# Substitutions in a nanobody against a protease inhibitor I42 family protein

The target, a protease inhibitor I42 family protein: MEKGICLVDHFVNKMTLGGELGWFVRDYNPSTGYQWRYLPDDSGRFDLVEEITLHPSTDAVGVPGFRIWKFKANRECKGSLIFELYPPGRQEPVQRLRVEIEVEK

The starting nanobody, numbered sequentially along its chain: QVQLVESGGGLVRPGGSLRLSCAASGSDVSFLFMGWYRQAPGKQRELVARIYSNGATDYADSVKGRFTISRDNAKNAVYLQMNSLKPEDTAVYYCNAGTFSYRGTLYWGQGTQVTVSS

Predicted structure:
């Protein structure tokens, strides 16, 4: 079983260098077309290991899907992950989230 | 496989209270989060409350201060205390859980009806 810790956007998250991956989860609504996107930086502090979309079942009307991003911490640091919400077909986001992480040895 | 079993729904007058319970049965799994969604007829299923494995919580703005989510990790159970209920809280309430297994797996309960009416 894969293990991890959860990351939340209104919390200073703790990670351990060489420890478990950080999982960030967002609902997505397939009927609206709004999409969260991760904005990588070139700092080298975090690697996006995997990005997964869990689609809603076809038996359920109006049910959300989920997006999962899995991150690896590469060094002791205080850093942030940035996510932006895009309306369908648009290049400008309508929302920005900062996920604060404190990585300890 | 994990099965989520909800209970505690019912009919209540405005201003009343209900407590929803959801127990996970089946496999021994670690949950990333457990929570509650609700869906009224013709509407999208919306988040009500979620509790994460680290204890952090999310609430919909419409329920903040009235609803409280809590978790019993030993029982793999989640609870929603609903106070000061309003007619607009009427919906089917669904338990939801996500696991760390594989690439992430999501589970839904079958739902329990909550009706707030005179």
């Amino acid at each position: 079983m894969e293990k991890g810790i959860c990351l939340v956007d209104h919390f200073v998250n703790k990670m351990t260098l060489g420890g478990e991956l950080g999982w960030f989860v967002r609902d997505y609504n397939p009927s609206t077309g709004y999409q969260w996107r991760y904005l990588p930086d070139d700092s080298g502090r975090f690697d996006l290991v995997e990005e997964i979309t869990l689609h809603p079942s076809t038996d359920a009307v109006g049910v959300p899907g989920f997006r999962i991003w899995k991150f690896k911490a590469n060094r002791e640091c205080k850093g942030s992950l940035i996510f932006e919400l895009y309306p369908p077909g648009r290049q400008e986001p309508v929302q920005r989230l900062r996920v604060e992480i404190e990585v300890e040895k | 496989q994990v099965q989520l079993v909800e209970s505690g729904g019912g009919l209540v007058r405005p201003g009343g209270s209900l407590r929803l319970s959801c127990a996970a049965s089946g496999s021994d799994v670690s949950f990333l989060f457990m929570g509650w969604y609700r869906q009224a007829p013709g509407k999208q299923r919306e988040l009500v409350a979620r509790i994460y494995s680290n204890g952090a919580t999310d609430y919909a703005d419409s329920v903040k201060g009235r609803f409280t989510i809590s978790r019993d990790n030993a029982k793999n159970a989640v609870y929603l205390q609903m106070n000061s209920l309003k007619p607009e809280d009427t919906a089917v309430y669904y338990c939801n859980a996500g696991t760390f297994s594989y690439r992430g797996t999501l589970y839904w309960g079958q739902g329990t009806q909550v009706t707030v009416s005179s």

All structures and outcomes described here were computed, with no binding measurements behind them.

Candidate 1. N54Y replaced a CDR2 asparagine that lightly touched target Cys6, Phe11 and Asn13. Predicted affinity was far lower than for the parent, the best design so far and at this point the starting nanobody. The complex could not be modelled reliably, so no contacts could be assigned to Tyr54. The ring may have been too large for the site.

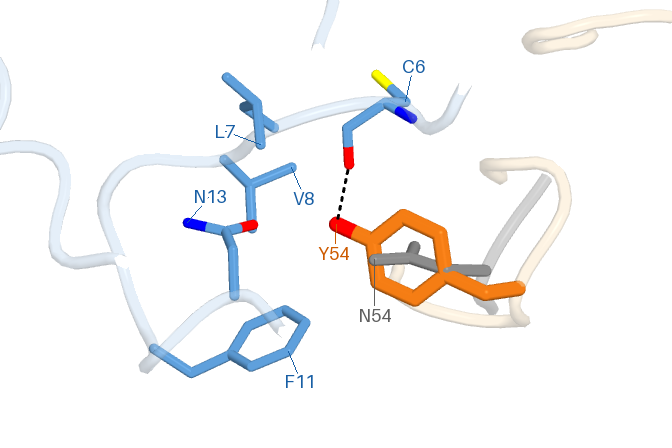
N54Y, with the old side chain in gray, the new one in orange, and target Cys6, Leu7, Val8, Phe11 and Asn13 in blue. Only one of the repeated predictions is pictured each time, with dashes for its possible hydrogen bonds; the discussion ignores those that don't recur across predictions.

Candidate 2. S53R changed the neighboring CDR2 serine, which grazed target Cys6. The candidate ranked far lower than the parent. Arg53 lay close to target Lys3, bringing two positive charges together. Repulsion may have contributed, as may the difficulty of fitting a long side chain in place of a small one.

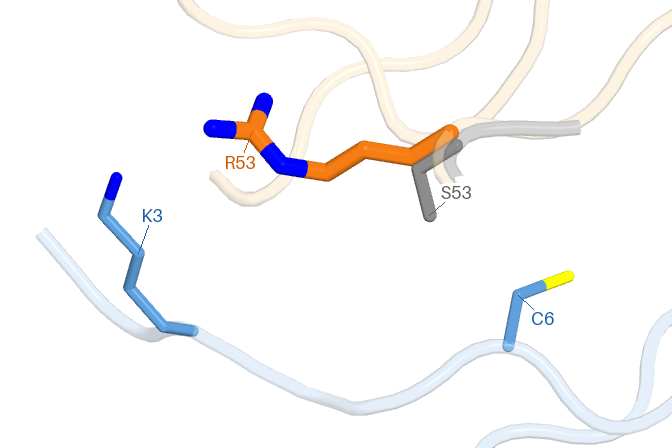
S53R beside target Lys3 and Cys6.

Candidate 3. R103L exchanged a CDR3 arginine that formed a salt bridge with target Glu50. Predicted affinity was about the same, and the parent was kept. Leu103 gave up the bridge and only brushed target Ile52 and Leu54. Either the charge pair was worth little, as is common near solvent, or the faint hydrophobic contacts made up for it.

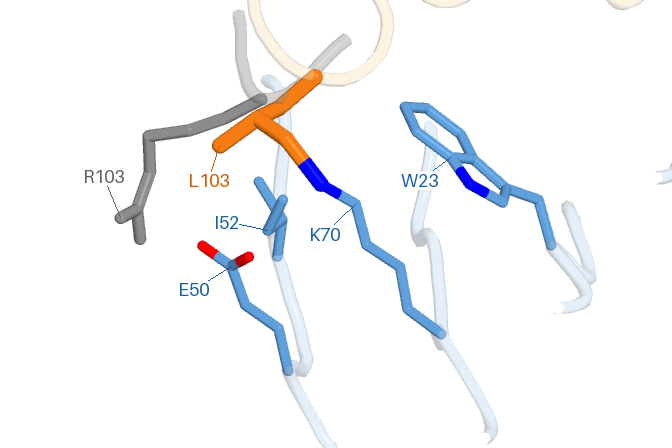
R103L with target Trp23, Glu50, Ile52 and Lys70.

Candidate 4. F33R put a charge in place of the CDR1 phenylalanine that rested against target Phe66. The result was a far poorer predicted binder. No trustworthy binding arrangement emerged, leaving the contacts of Arg33 unknown. The pairing of two aromatic rings was probably an important anchor that a flexible, charged side chain could not reproduce.

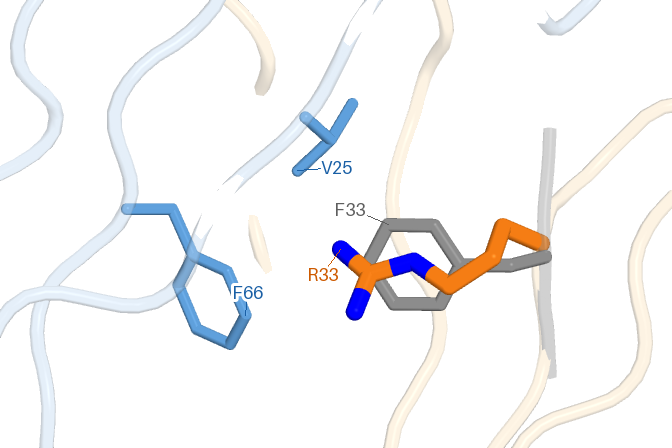
F33R near target Val25 and Phe66, with the variant laid onto the parent's pose.

Candidate 5. R50P removed a CDR2 arginine that made a salt bridge with target Asp27 while sitting near the like charge of target Arg26. It underperformed in silico by a wide margin. Pro50 had no lasting contact with the target, and new packing between binder Phe100 and target Lys3 did not compensate. Loss of the bridge was a likely cause, although proline could also have strained the backbone.

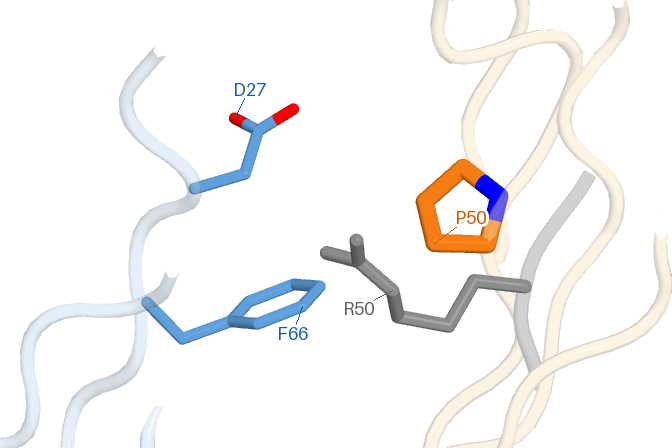
R50P with target Asp27 and Phe66.

Candidate 6. Y52S shortened a CDR2 tyrosine that lay against target Cys6 and Val8. This candidate came out behind in the prediction. Ser52 kept the contact with Cys6 but no longer reached Val8, suggesting that the ring was useful for covering this small hydrophobic patch.

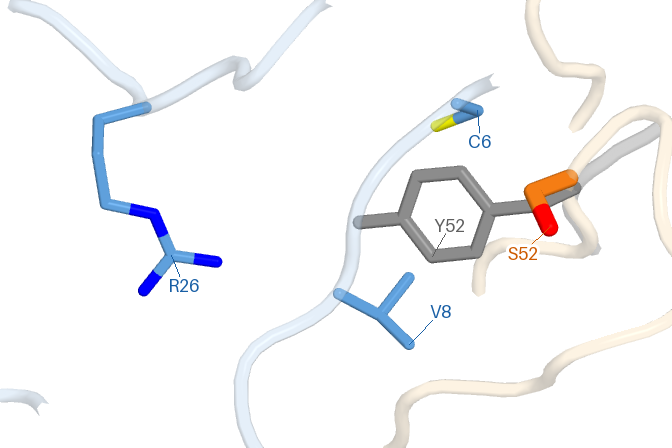
Y52S with target Cys6, Val8 and Arg26.

Candidate 7. M34R altered a CDR1 methionine with no persistent target contact. It outperformed the parent in silico and became the new parent. Arg34 did not engage the target either, but a salt bridge appeared between binder Asp58 and target Arg26. Any benefit was presumably indirect, perhaps through the positioning of nearby loops, and the contacts did not establish its cause.

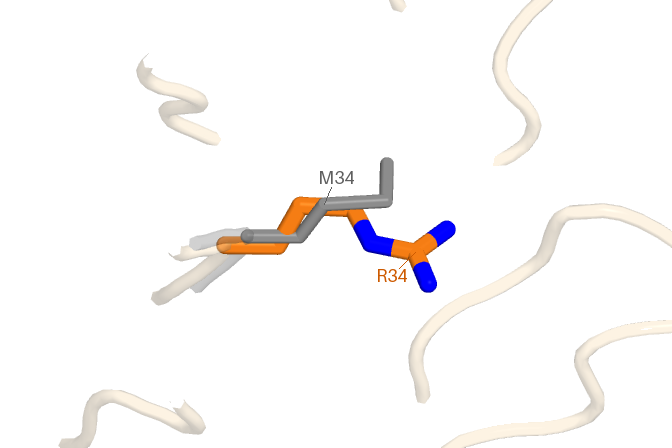
M34R, with no target residue close enough to be drawn.

Candidate 8. D28P, made on the parent carrying M34R, replaced a CDR1 aspartate that skimmed target Met1. The two designs ranked about level, so the substitution was not kept. Pro28 touched Met1 just as lightly. The bridge from binder Asp58 to target Arg26 disappeared without evident cost, which argued against it as the source of the previous gain.

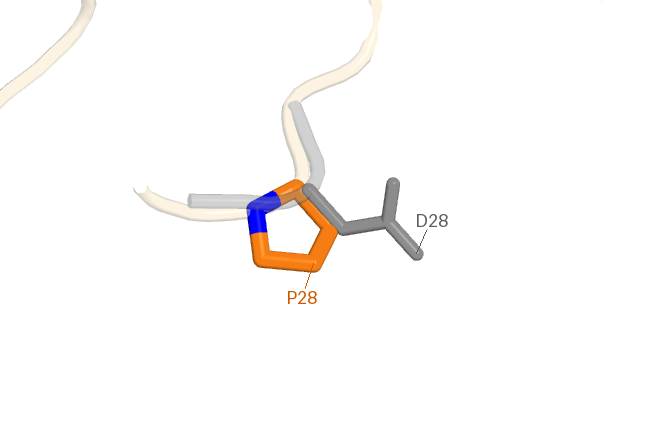
D28P, with no target residue within drawing range.

Candidate 9. N96Y enlarged an asparagine at the base of CDR3 that had slight contact with target Phe66. Predicted affinity fell far below the parent's. Tyr96 did pack against Phe66, but binder Tyr37 lost its packing with target Asp27, and binder Asp58 lost its bridge to target Arg26. The added ring may have crowded an already well-fitted region, gaining a contact at its neighbors' expense.

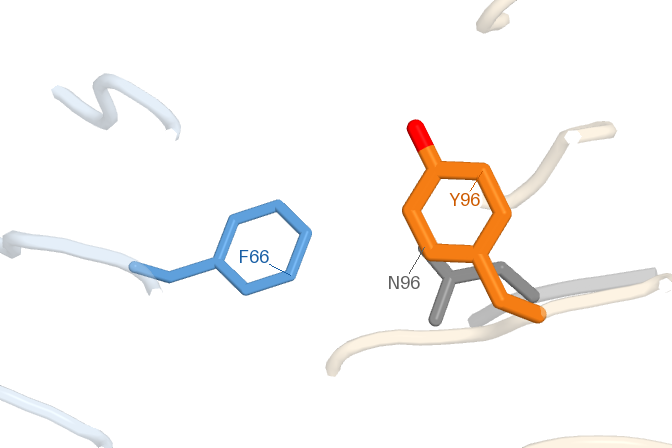
N96Y beside target Phe66.

Candidate 10. T105R changed a CDR3 threonine that had no regular partner on the target. The candidate was a better predicted binder, and the substitution joined M34R in the parent. Arg105 only grazed target Leu54, while the bridge between binder Asp58 and target Arg26 was lost. These contacts did not explain the improvement, though they again suggested that the bridge was dispensable.

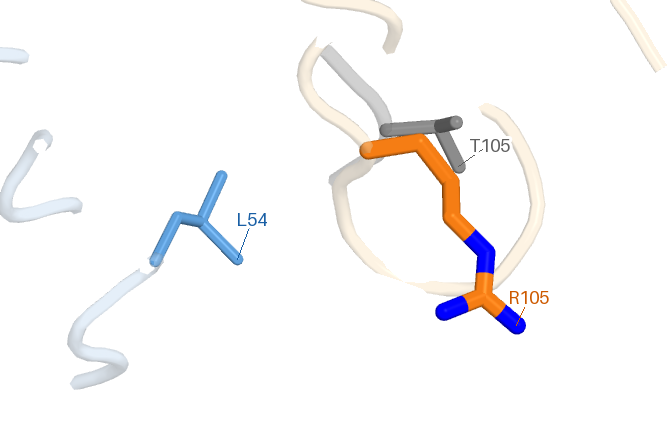
T105R beside target Leu54.

Candidate 11. S30D introduced a negative charge at a CDR1 serine that made no sustained contact with the target. Predicted affinity was essentially unchanged, and the M34R/T105R parent stayed. Asp30 found no partner either, so the position probably lay outside the working interface.

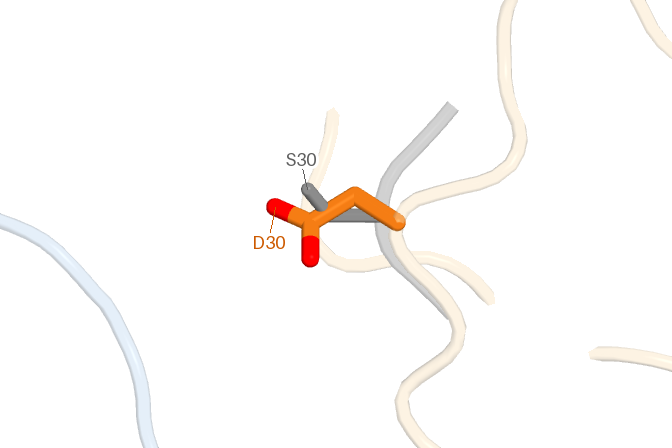
S30D, with no target residue near enough to show.

Candidate 12. S101D replaced a CDR3 serine that lightly touched target Glu2. It ranked lower than the parent. Asp101 made glancing contacts with target Glu2 and Trp23, and a backbone hydrogen bond that the parent made from Arg103 to target Lys70 was lost. Placing one carboxylate near another may have nudged CDR3 out of position.

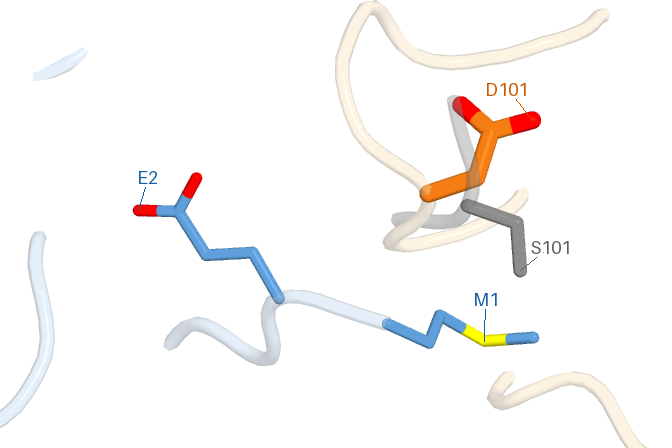
S101D with target Met1 and Glu2.

Candidate 13. F100W enlarged the CDR3 phenylalanine that nestled against target Lys3, Gly4, Ile5 and Trp23. The candidate underperformed in silico. Trp100 retained those partners and added target Cys6, yet the backbone hydrogen bond from binder Arg103 to target Lys70 again disappeared. The bigger ring may have been accommodated only by shifting the rest of the loop.

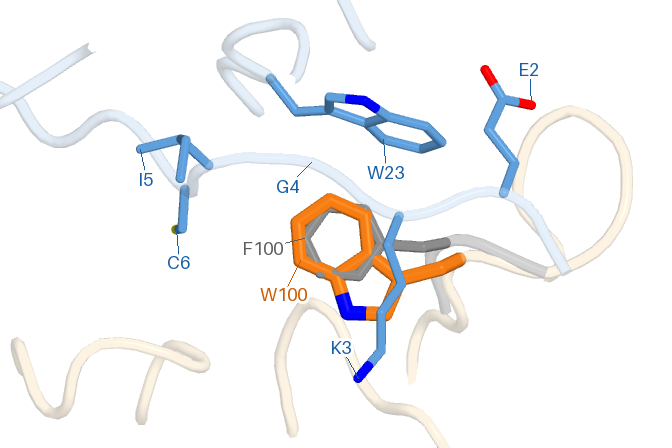
F100W among target Glu2, Lys3, Gly4, Ile5, Cys6 and Trp23.

Candidate 14. G98L added a side chain at a CDR3 glycine with no stable target contact. It came out ahead in the prediction and was carried forward with M34R and T105R. Leu98 packed against target Val25 and Ile68. Binder Asn54 and Phe100 gained packing with target Cys6, while binder Tyr52 lost it and binder Phe33 ceased to pack against target Val25. Leucine probably filled an empty space over the target's strands, burying hydrophobic surface that glycine could not reach.

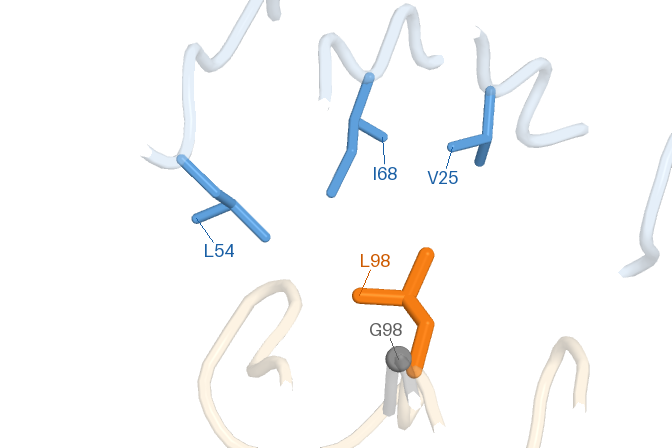
G98L with target Val25, Leu54 and Ile68.

Candidate 15. V29T made a CDR1 valine more polar where it brushed target Met1. The candidate ranked alongside the parent and was not adopted. Thr29 had no consistent target contact. Elsewhere, binder Trp108 gained packing with target Phe66, binder Phe100 lost it with target Cys6, and binder Asp58 approached the like charge of target Asp9. These shifts apparently were minor or cancelled out.

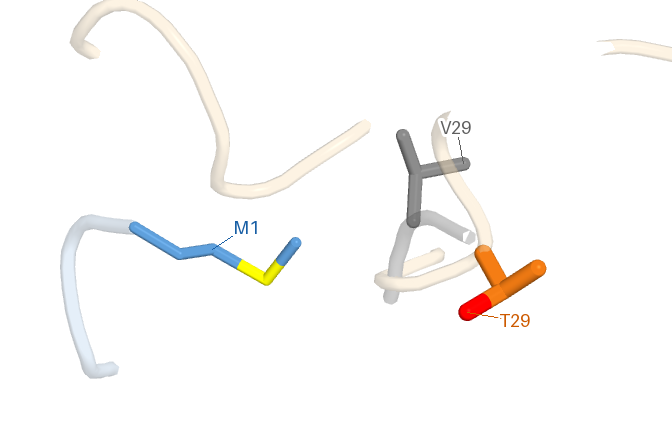
V29T beside target Met1.

Candidate 16. D28H placed histidine at the CDR1 aspartate that marginally contacted target Met1. It was neither a better nor a poorer predicted binder, and the parent was retained. His28 did not settle against the target. Since aspartate, proline and histidine all fared similarly, this side chain seemed to matter little.

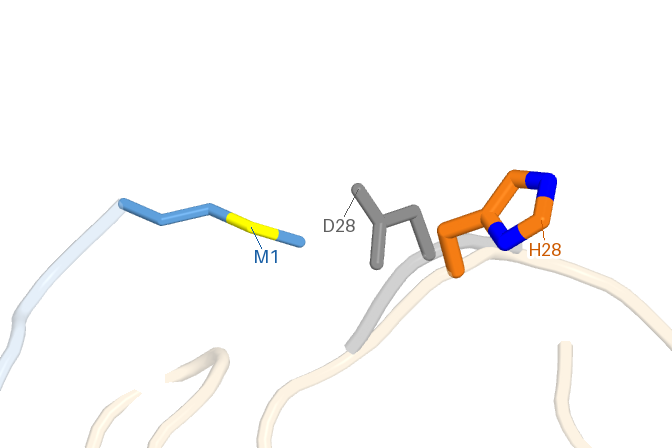
D28H beside target Met1.

Candidate 17. S53Y put an aromatic ring on the CDR2 serine that grazed target Cys6. Predicted affinity was much lower. The nanobody shifted on the target, with Tyr53 lying against target Val25 and Arg26. Binder Arg34 now bridged to target Asp27 and packed against target Phe66, and binder Ser30 hydrogen-bonded to the backbone of target Gly4. However, binder Leu32 lost its packing with target Trp23 and Val25, as did binder Phe33 with target Phe66. Together with S53R, this suggested that the original arrangement had room for only a small residue here.

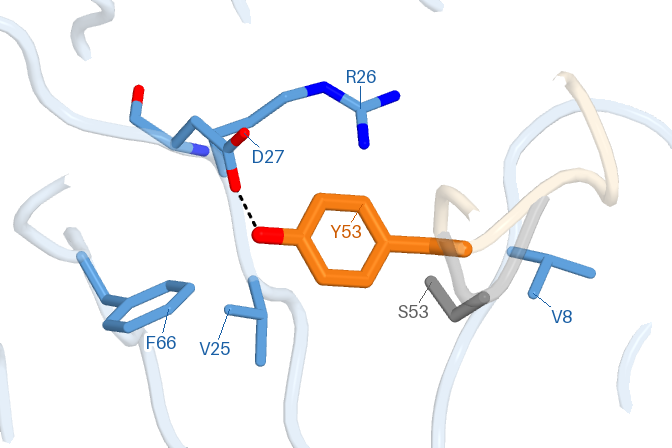
S53Y with target Val8, Val25, Arg26, Asp27 and Phe66, the parent being laid onto the new pose.

Candidate 18. R50N substituted a short, neutral amide for the CDR2 arginine that paired with target Asp27 near target Arg26. It came out far behind in the prediction. Asn50 held no steady contact. Binder Tyr52 regained packing with target Cys6, and the backbone hydrogen bond to target Lys70 passed from binder Arg103 to Tyr102. Because asparagine lacks proline's backbone constraints, the missing salt bridge was the simplest explanation for both results at position 50.

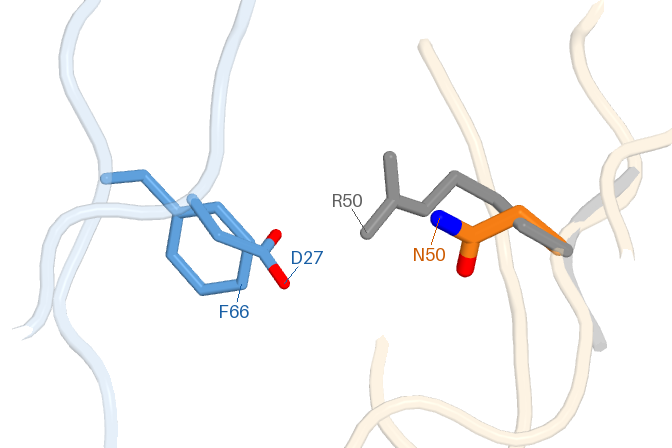
R50N with target Asp27 and Phe66.

Candidate 19. V29L lengthened the CDR1 valine that faintly touched target Met1. The ranking hardly moved, and the parent stood. Leu29 had no lasting target contact. As with V29T, binder Asp58 came near target Asp9 and binder Phe100 lost its packing with target Cys6. Position 29 appeared tolerant of modest changes in size or polarity.

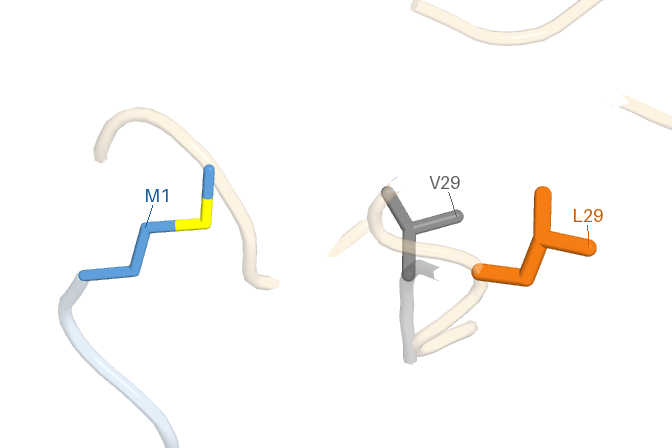
V29L beside target Met1.

The best design overall was candidate 14, carrying M34R/G98L/T105R. Its predicted affinity was far higher than that of the starting nanobody, and its interface was modelled with confidence.

Its sequence: QVQLVESGGGLVRPGGSLRLSCAASGSDVSFLFRGWYRQAPGKQRELVARIYSNGATDYADSVKGRFTISRDNAKNAVYLQMNSLKPEDTAVYYCNALTFSYRGRLYWGQGTQVTVSS

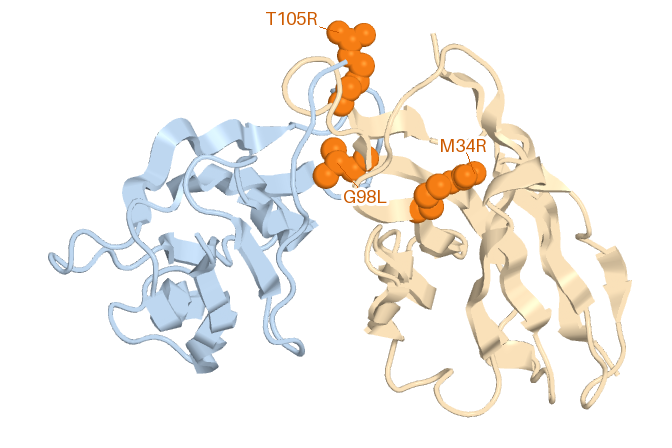
The whole final complex, with the target in pale blue, the binder in pale orange and the side chains of M34R/G98L/T105R as orange spheres.

The predictions favored a binder that covered the target's hydrophobic strands with well-fitted nonpolar side chains. Binder Phe33 met target Phe66, Leu98 met target Val25 and Ile68, and Phe100 met target Trp23 and the loop from Gly4 to Cys6. In CDR2, they favored arginine at position 50 to pair with target Asp27, tyrosine at 52 over target Val8, and small residues at 53 and 54. Arginines at binder positions 34 and 105 also helped, for reasons the contacts left unclear.

Other parts of the modelled interface were never varied. Binder Leu32 lay against target Cys6, Trp23 and Val25, binder Tyr37 and Leu106 adjoined target Phe66, and Tyr37 also hydrogen-bonded to target Asp27. The binder's framework residues Gln39, Gln44, Arg45 and Trp108 held the target loop from Val61 to Pro64.

The predictions disfavored bulky residues at binder positions 53, 54 and 96, tryptophan at 100, an acidic residue at 101, and the tested replacements of Phe33, Arg50 and Tyr52. The substitutions at 28, 29, 30 and 103 made little difference. Added bulk was favored where it seemed to fill vacant hydrophobic space while leaving the main anchors in place.